# Nanobody design against a Vibrio DUF6950 protein

The target is a DUF6950 family protein from Vibrio, and the sequence used here may be one domain of it.

Target sequence: MEGEKLMNSFQKEVALIELVDELVHRPFVIGQTDCNMVALKVLKHLADIDWYDRLYNRYKTYAGGARVAKKETGYSNILDAFGELDCLEQIPLERATVGDIIVIKEKHFSSCLIHLGQQVLMASHITNKIELGHVDYDEIKAQVHKVYRVK

Its site combines strands, loops and parts of helices, with both hydrophobic and acidic side chains. The binder is a nanobody (VHH).

Starting sequence: QVQLQESGGGLVQAGGSLRLSCAASGSISGVSIYGWYRQAPGKEREFVATIDDKGDTNYADSVKGRFTISRDNAKNTVYLQMNSLKPEDTAVYYCAVISRRRGRILFMDVYWGQGTQVTVSS

This is the structural model for those sequences.
């Protein structure tokens, strides 16, 4: 029996629109709107994973976040844990589409992008905001670590 | 392509002031955002302030009301006026410029300075 907790394409699109409306242009706040929390909010809406609720507003530093995450989920690095979740599959960057979580490594910051079709959503350390905009995937390909899709 | 030279760091007593400068040169025609960031030993680099090409500013909550970012477009220089300094402000301060093509998300062309040490003694 396939399809337990599967959302149809329309339901996923509505959930992502609501997520973008809640987040875009908000301040970047560790423990509320950092890239881990944005990615977990996607999982809450698309996969009914409760890690967002367990971690929200419970840390103010990344070191504190690692300790809370370890306690609540068993993983000190939430984005590394995505590879072990049955509800997620790893996708090649070339096949990324709406709803996919793109994990990137940056020289001085960790970050992720939420694929929204023509645009991406990102929690930015550089502008200190949640940004919506375009990216050239060929230019960032070397920085992409993993891409995950909710099954 | 873009070279950044920071200056103005040093040792100052708590409650004191410093003014940091960052002069940008080279291929700066695409620069839309100047920023200041800081990194204390053993900590991650953190956002301090930005100013965009329209003059709109953004500050970290920890520095609002004490720090002021400004720019001189004729000199391609950005400044950070730091008042009411606290020991917690001790860090290496980095200037950054963001040069991005139309509608591109940040980090595409971020250029960093070498950093200038600010030390605030109690």
């Amino acid at each position: 029996m396939e399809g337990e907790k599967l959302m149809n394409s329309f339901q996923k699109e509505v959930a992502l629109i609501e997520l973008v409306d809640e987040l875009v242009h908000r301040p970047f706040v560790i423990g509320q709107t950092d890239c881990n929390m944005v990615a977990l909010k996607v999982l809450k809406h698309l996969a009914d994973i409760d890690w967002y609720d367990r971690l929200y507003n419970r840390y103010k530093t990344y070191a504190g976040g690692a300790r809370v995450a370890k306690k609540e989920t068993g993983y000190s690095n939430i984005l590394d844990a995505f590879g072990e979740l049955d509800c997620l599959e790893q996708i090649p960057l070339e096949r990324a589409t709406v709803g996919d979580i793109i994990v990137i490594k940056e020289k001085h910051f960790s970050s992720c992008l939420i694929h929204l079709g023509q645009q991406v959503l990102m929690a930015s350390h550089i502008t200190n905001k949640i940004e919506l905009g375009h990216v050239d995937y060929d230019e960032i390909k070397a920085q992409v670590h993993k891409v995950y899709r909710v099954k | 392509q873009v070279q950044l030279q920071e200056s103005g760091g040093g040792l100052v007593q708590a409650g004191g002031s410093l003014r940091l400068s960052c002069a940008a040169s080279g291929s700066i025609s695409g620069v839309s955002i100047y920023g200041w960031y800081r990194q204390a030993p053993g900590k991650e680099r953190e956002f301090v302030a930005t100013i965009d090409d329209k003059g709109d500013t953004n500050y970290a909550d920890s520095v609002k009301g004490r720090f002021t970012i400004s720019r001189d477009n004729a000199k391609n220089t950005v400044y950070l006026q730091m008042n009411s300094l606290k020991p917690e402000d001790t860090a290496v301060y980095y200037c950054a410029v963001i040069s991005r093509r139309r509608g591109r998300i940040l980090f595409m062309d971020v250029y960093w300075g070498q950093g200038t040490q600010v030390t605030v003694s109690s």

All structures and outcomes here are unverified predictions from a structural model, not measurements. Numbering is sequential along each chain and follows no antibody scheme. Each design is made from, and compared with, the best so far, called the incumbent.

At the start, the binder's framework residues Tyr37, Arg45, Phe47 and Trp112 lie against target His108, Phe109 and the stretch from Ile126 to Asn128. CDR2 meets target Thr127, while CDR3 reaches target Glu106, Met122, Ile126, Asp136 and Glu139.

## The CDR3 arginines and the acidic patch

Design 1 carries N58S/R104S. Binder Asn58, in CDR2, hydrogen-bonds to the backbone of target Thr127, and binder Arg104, in CDR3, forms salt bridges with target Asp136 and Glu139. The predicted effect is negative, so the start remains the incumbent. The variant cannot be placed reliably on the target. Losing a positive charge beside the carboxylates is a plausible cause, though the edits are not separated.

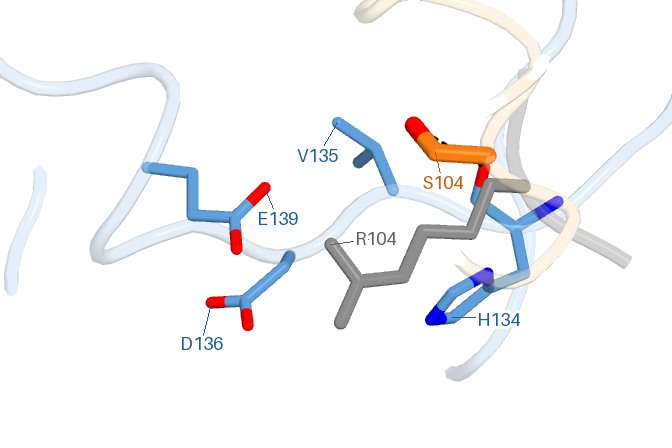
R104S near target His134, Val135, Asp136 and Glu139, with the old side chain in gray, the new one in orange and target residues in blue. Here and below, any dashes link polar atoms that lie close in one sampled model; only those that persist from model to model count as bonds in the text.

Design 2, R101S/R104D, replaces binder Arg101, which pairs with target Glu139, and Arg104, which pairs with target Asp136 and Glu139. It is predicted to bind much more weakly and is dropped. No dependable binding mode emerges. The edits remove both positive charges and put a carboxylate near acidic residues, probably turning attraction into repulsion.

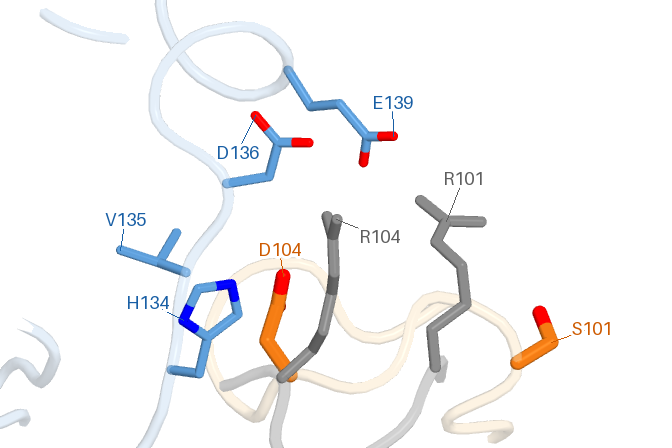
R101S/R104D beside target His134, Val135, Asp136 and Glu139.

In design 3, R104S/F107S, the same Arg104 is changed along with binder Phe107, whose ring rests on target Glu106 and Met122. The pair is predicted to be deleterious and is not kept. Where the serines sit is uncertain, but such short side chains are unlikely to replace either a salt bridge or an aromatic surface.

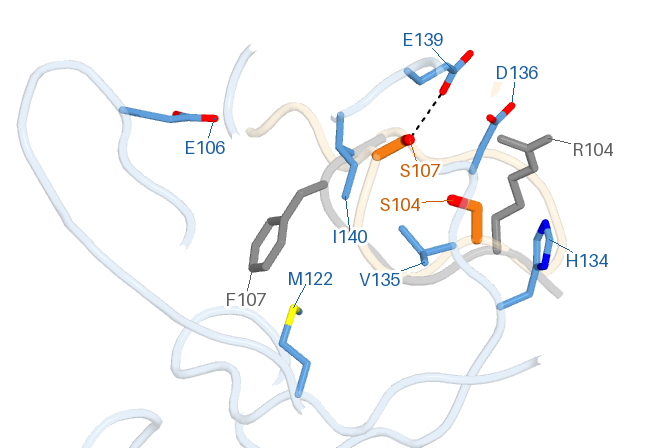
R104S/F107S with target Glu106, Met122, Asp136 and Glu139.

## CDR3 and the surface around target Met122

Design 4 combines N58S/L106F. Binder Asn58 bonds to the backbone of target Thr127, while binder Leu106, in CDR3, only grazes target Glu131. This design is predicted to bind much more tightly and becomes the incumbent, carrying both edits forward.

Binder Phe106 settles among target Ile104, Met122, Val135, Ile140 and Gln143, whereas Ser58 just brushes target Asn128. In the framework, Tyr37 gains packing against target Phe109, and Glu44 hydrogen-bonds to the backbone of target Tyr62 and Ala63, suggesting that the whole binder shifts. Burying a ring in a mostly hydrophobic pocket is the likeliest explanation, although neither edit is tested alone.

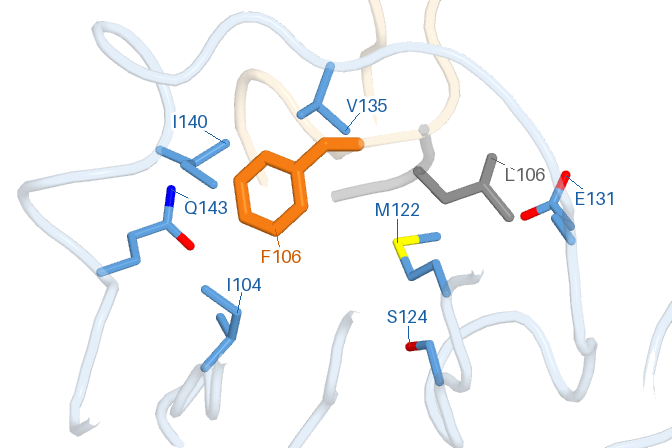
L106F with target Ile104, Met122, Glu131, Val135, Ile140 and Gln143.

Design 5 makes R100Y/F107Y in CDR3. In the incumbent, binder Arg100 forms a salt bridge with target Glu131, and Phe107 lies against target Met122, Ile126 and Thr127. The predicted effect is strongly negative, and the incumbent stands. The complex is too uncertain for new contacts to be read. Tyrosine cannot supply the charge of Arg100, which may matter more than the hydroxyl added at position 107.

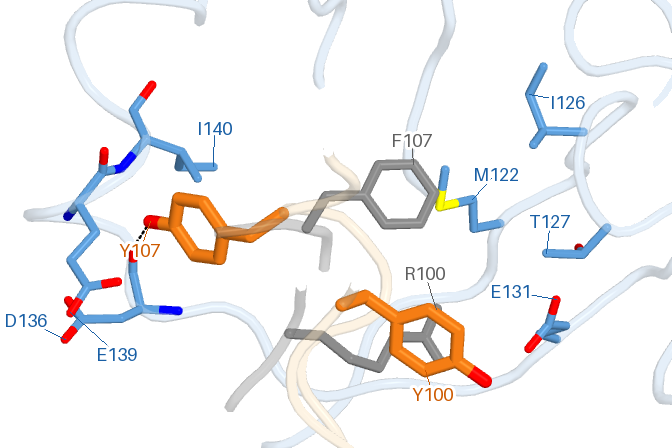
R100Y/F107Y near target Met122, Ile126, Thr127 and Glu131.

Design 6, R100Y/F106L, again changes the partner of target Glu131 and returns binder Phe106, seated in the pocket around target Met122 and Ile140, to leucine. Much weaker binding is predicted, and neither edit is retained. No clear bound arrangement appears. The lost salt bridge and the smaller pocket residue could both contribute.

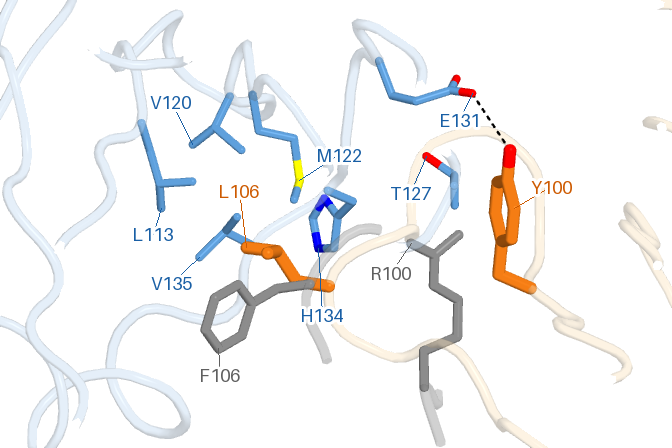
R100Y/F106L with target Leu113, Met122, Glu131 and Val135.

Design 7 introduces F107Y/V110I in CDR3. Binder Phe107 contacts target Met122, Ile126 and Thr127, and binder Val110 sits at the fringe of target Glu106 and Ile126. The pair is predicted to be beneficial and joins N58S/L106F in the new incumbent.

Binder Tyr107 hydrogen-bonds to target Glu106, Ile110 packs against target Ile126, and Ser58 gains a hydrogen bond to target Asn128. A phenolic hydroxyl suits a carboxylate partner, and isoleucine's extra carbon can close a small hydrophobic gap. Either or both may explain the gain. The result also points to R100Y as the likelier problem in design 5.

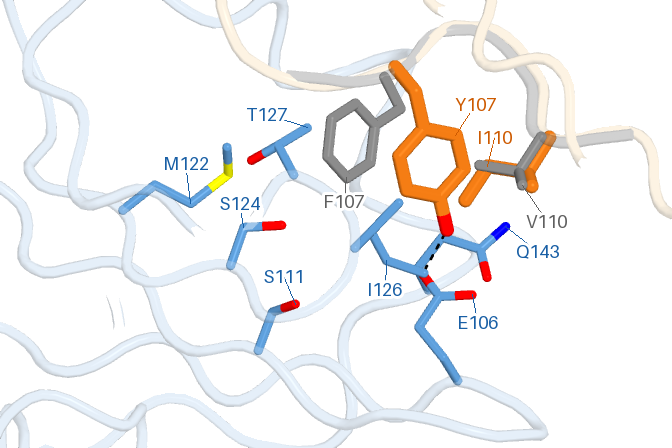
F107Y/V110I among target Glu106, Met122, Ile126 and Thr127.

Design 8 enlarges neighboring aromatics with F106Y/Y107W. Binder Phe106 occupies the hydrophobic pocket, and Tyr107 bonds to target Glu106. These edits are predicted to be strongly deleterious and are discarded. Without a trustworthy structure, the reasons are conjecture: tyrosine may bury a hydroxyl among nonpolar groups, while tryptophan adds bulk and lacks the hydroxyl that meets target Glu106.

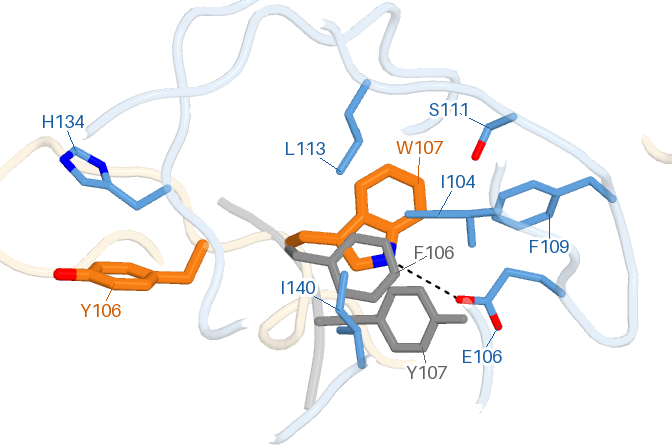
F106Y/Y107W with target Ile104, Glu106, Phe109, Leu113 and Ile140.

## CDR3 along the target strand and pocket

Design 9 is Y59S/I105M. Binder Tyr59, in CDR2, makes only glancing contact with target Asn128. Binder Ile105, in CDR3, nestles against target Val120, Met122, Glu131, Leu132 and Gly133, and its backbone hydrogen-bonds to that of target His134. The design is predicted to bind far more weakly and is set aside. Its position on the target is unresolved. Beta-branched isoleucine favors the extended backbone used in such pairing, and flexible methionine may hold it less well, though Y59S could also contribute.

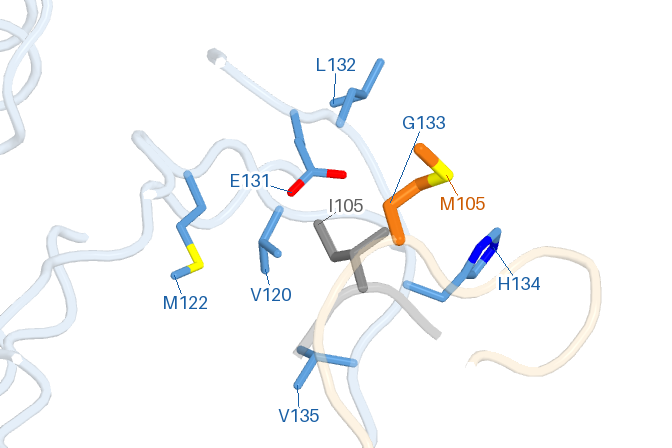
I105M beside target Val120, Met122 and the stretch from Glu131 to Val135.

Design 10 applies F106L/Y107S to the binder's pocket phenylalanine and the tyrosine bonded to target Glu106. The predicted effect is large and negative, leaving the incumbent in place. Binder Leu106 still contacts target Met122, Val135 and Ile140 and adds Leu113, but no longer reaches target Ile104 or Gln143. Ser107 finds no lasting partner. Binder Gly103 gains a backbone hydrogen bond with target His134, while framework Tyr37 and Arg45 lose their packing on target Phe109. The smaller residues apparently seat the loop differently, at a cost to the framework contacts.

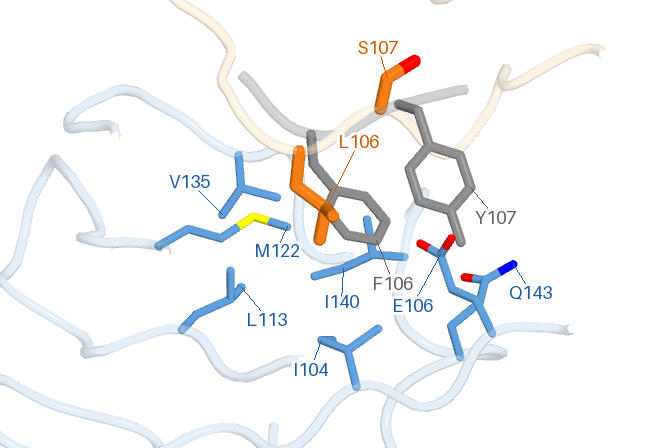
F106L/Y107S with target Ile104, Glu106, Leu113, Met122, Val135 and Ile140.

In design 11, R100Y/R104Y, binder Arg100 starts out paired with target Glu131, and Arg104 lies along target His134 and Val135. The edits are predicted to be highly deleterious and are not adopted. No reliable complex is obtained. Every design containing R100Y fares much worse than its incumbent, consistent with a need for charge opposite target Glu131, although that edit never appears alone.

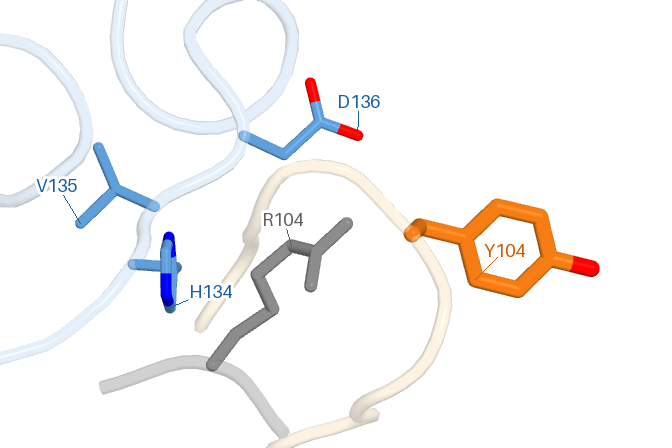
R104Y laid onto the incumbent's pose, near target His134, Val135 and Asp136.

Design 12, S58G/I105E, changes binder Ser58, which bonds to target Asn128, and Ile105, which covers target Val120, Met122 and the adjoining strand. Predicted binding is much weaker, so the incumbent stays. The new contacts cannot be assigned. Glutamate would bring a negative charge onto nonpolar surface beside target Glu131, and glycine gives up the serine hydroxyl.

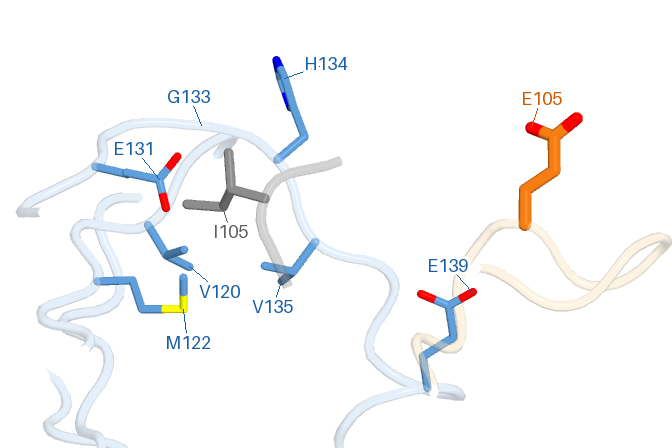
I105E overlaid on the incumbent's pose, with target Val120, Met122, Glu131 and His134.

Design 13 makes S58Q/I105Y at the same binder positions, which face target Asn128 and the strand around target Leu132. The predicted effect is strongly negative, and both edits are dropped. The binding geometry is again uncertain. Both replacements are larger, and a tyrosine ring may be too bulky to let the binder's backbone pair with target His134.

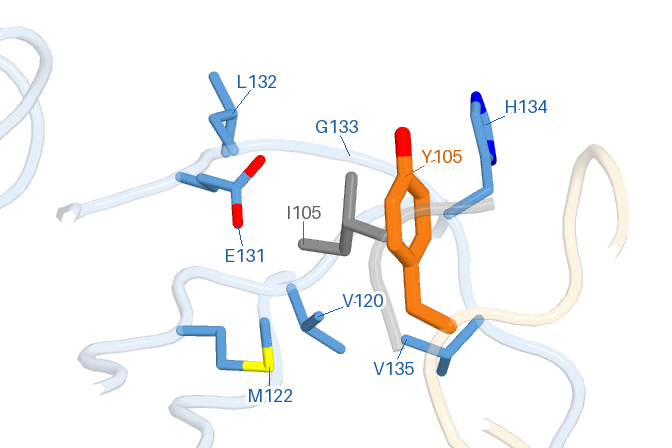
I105Y placed on the incumbent's pose, beside target Val120, Met122 and Glu131 through Val135.

Design 14 carries G103Y/I105Q. Binder Gly103, in CDR3, lightly touches target His134, next to the surface covered by binder Ile105. This variant is predicted to bind far more weakly and is not kept. It has no well-defined placement. Glutamine is polar and lacks beta-branching, and replacing glycine may restrict the loop's shape. Taken together, the variants at position 105 suggest a preference for isoleucine's compact hydrophobic form, though each carries a second edit.

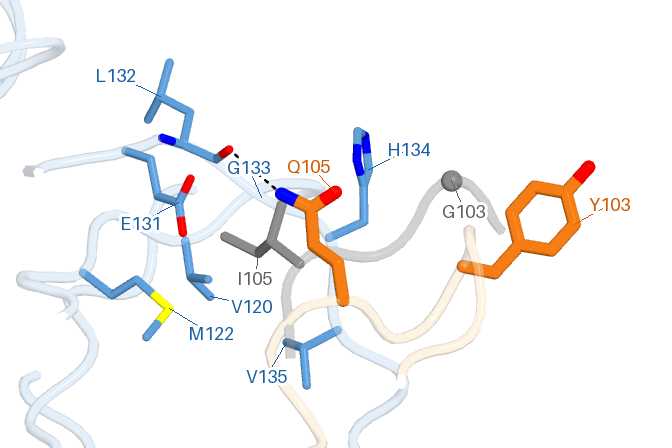
G103Y/I105Q near target Val120, Met122, Gly133 and His134.

## The pocket rim and the CDR2 edge

Design 15, F106I/Y107H, replaces the binder ring lying between target Ile104, Met122 and their neighbors, along with the tyrosine that bonds to target Glu106. The pair is predicted to be strongly deleterious, and the incumbent is unchanged.

Like leucine, binder Ile106 contacts target Leu113, Met122, Val135 and Ile140 but misses Ile104 and Gln143. Binder His107 hydrogen-bonds to and rests against target Glu139 instead of Glu106. Binder Arg104 also loses its packing on target Val135, as does Ile105 on target Met122. An aliphatic residue seems to fill the pocket less fully, and the new hydrogen bond does not appear to compensate.

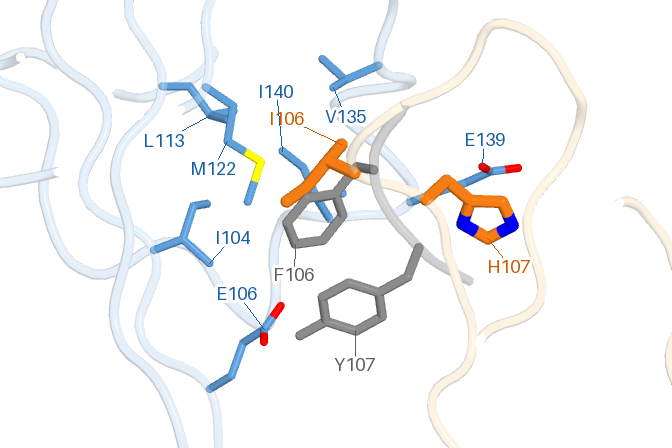
F106I/Y107H among target Ile104, Glu106, Leu113, Met122 and Glu139.

Design 16 is R104N/Y107S, where binder Arg104 lies against target His134 and Val135 and Tyr107 bonds to target Glu106. A large negative effect is predicted, so neither edit carries forward. Binder Asn104 only skims target His134, Val135, Asp136 and Glu139, and Ser107 makes no stable contact. Binder Gly103 gains a backbone bond with target His134 and Phe106 reaches target Glu106, but Ser58 loses its bond to target Asn128. Keeping Phe106 thus seems insufficient when the long side chains around it are shortened.

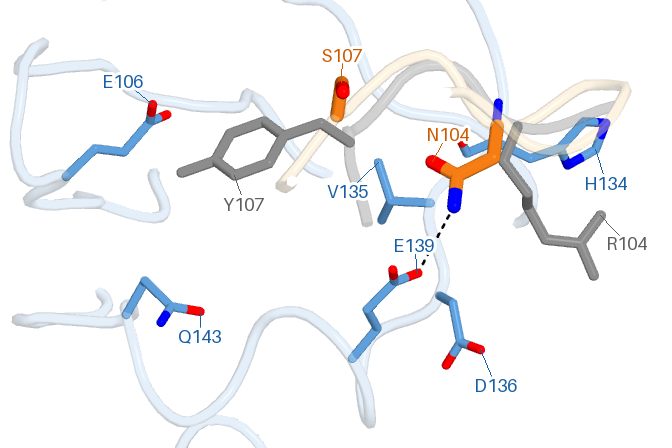
R104N/Y107S with target Glu106, His134, Val135, Asp136 and Glu139.

Design 17 edits only CDR2, with S58A/Y59H. Binder Ser58 hydrogen-bonds to target Asn128, which Tyr59 scarcely reaches. The design is predicted to bind much more weakly and is discarded. Binder Ala58 makes marginal contact with target Thr127, and His59 has no consistent partner. The missing hydroxyl may matter, but these modest contact changes do not explain so large an effect.

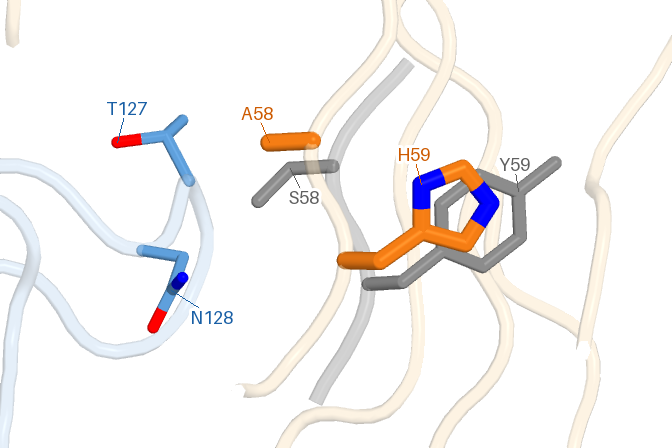
S58A/Y59H beside target Thr127 and Asn128.

## The interface as a whole

The best design overall is design 7, which differs from the start by N58S/L106F/F107Y/V110I. It is predicted to bind much more tightly than the start, and its interface is modelled with moderate confidence.

Final sequence: QVQLQESGGGLVQAGGSLRLSCAASGSISGVSIYGWYRQAPGKEREFVATIDDKGDTSYADSVKGRFTISRDNAKNTVYLQMNSLKPEDTAVYYCAVISRRRGRIFYMDIYWGQGTQVTVSS

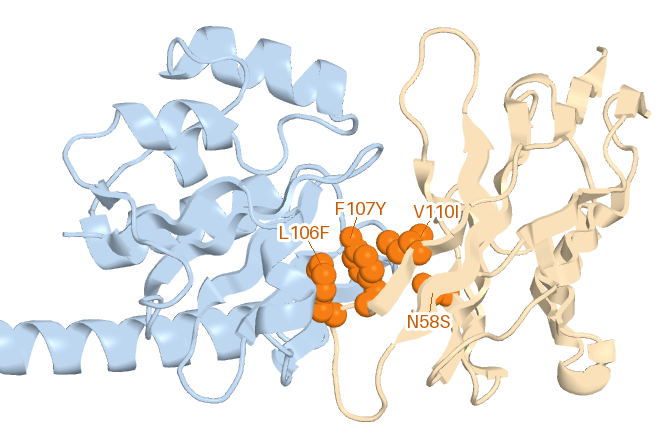
The final complex, with the target in pale blue, the binder in pale orange and the side chains that differ from the start as orange spheres.

The predictions favor a CDR3 with a hydrophobic center. Binder Ile105 covers target Val120 and Met122 while pairing its backbone with target His134, and binder Phe106 fills the pocket of target Ile104, Met122, Val135, Ile140 and Gln143. Beside them, Tyr107 offers a hydroxyl to target Glu106, and Ile98 and Ile110 pack against target Ile126.

Around that center, the favored binder keeps Arg100 opposite target Glu131, Arg101 opposite target Glu139, and Arg104 along target His134 and Val135. In CDR2 it has Ser58 bonded to target Asn128 and retains Tyr59. Its framework residues Tyr37, Glu44, Arg45, Phe47 and Trp112, never edited here, cover target Tyr62, His108, Phe109, Ile126 and Asn128.

Because the edits come in pairs, preferences at single positions remain inferences. With that limit, the predictions argue against removing the binder's CDR3 arginines, adding acidic residues near the target's carboxylates, or replacing binder Ile105 or Tyr59. They also disfavor exchanging the binder's Phe106 and Tyr107 for either smaller side chains or bulkier aromatics.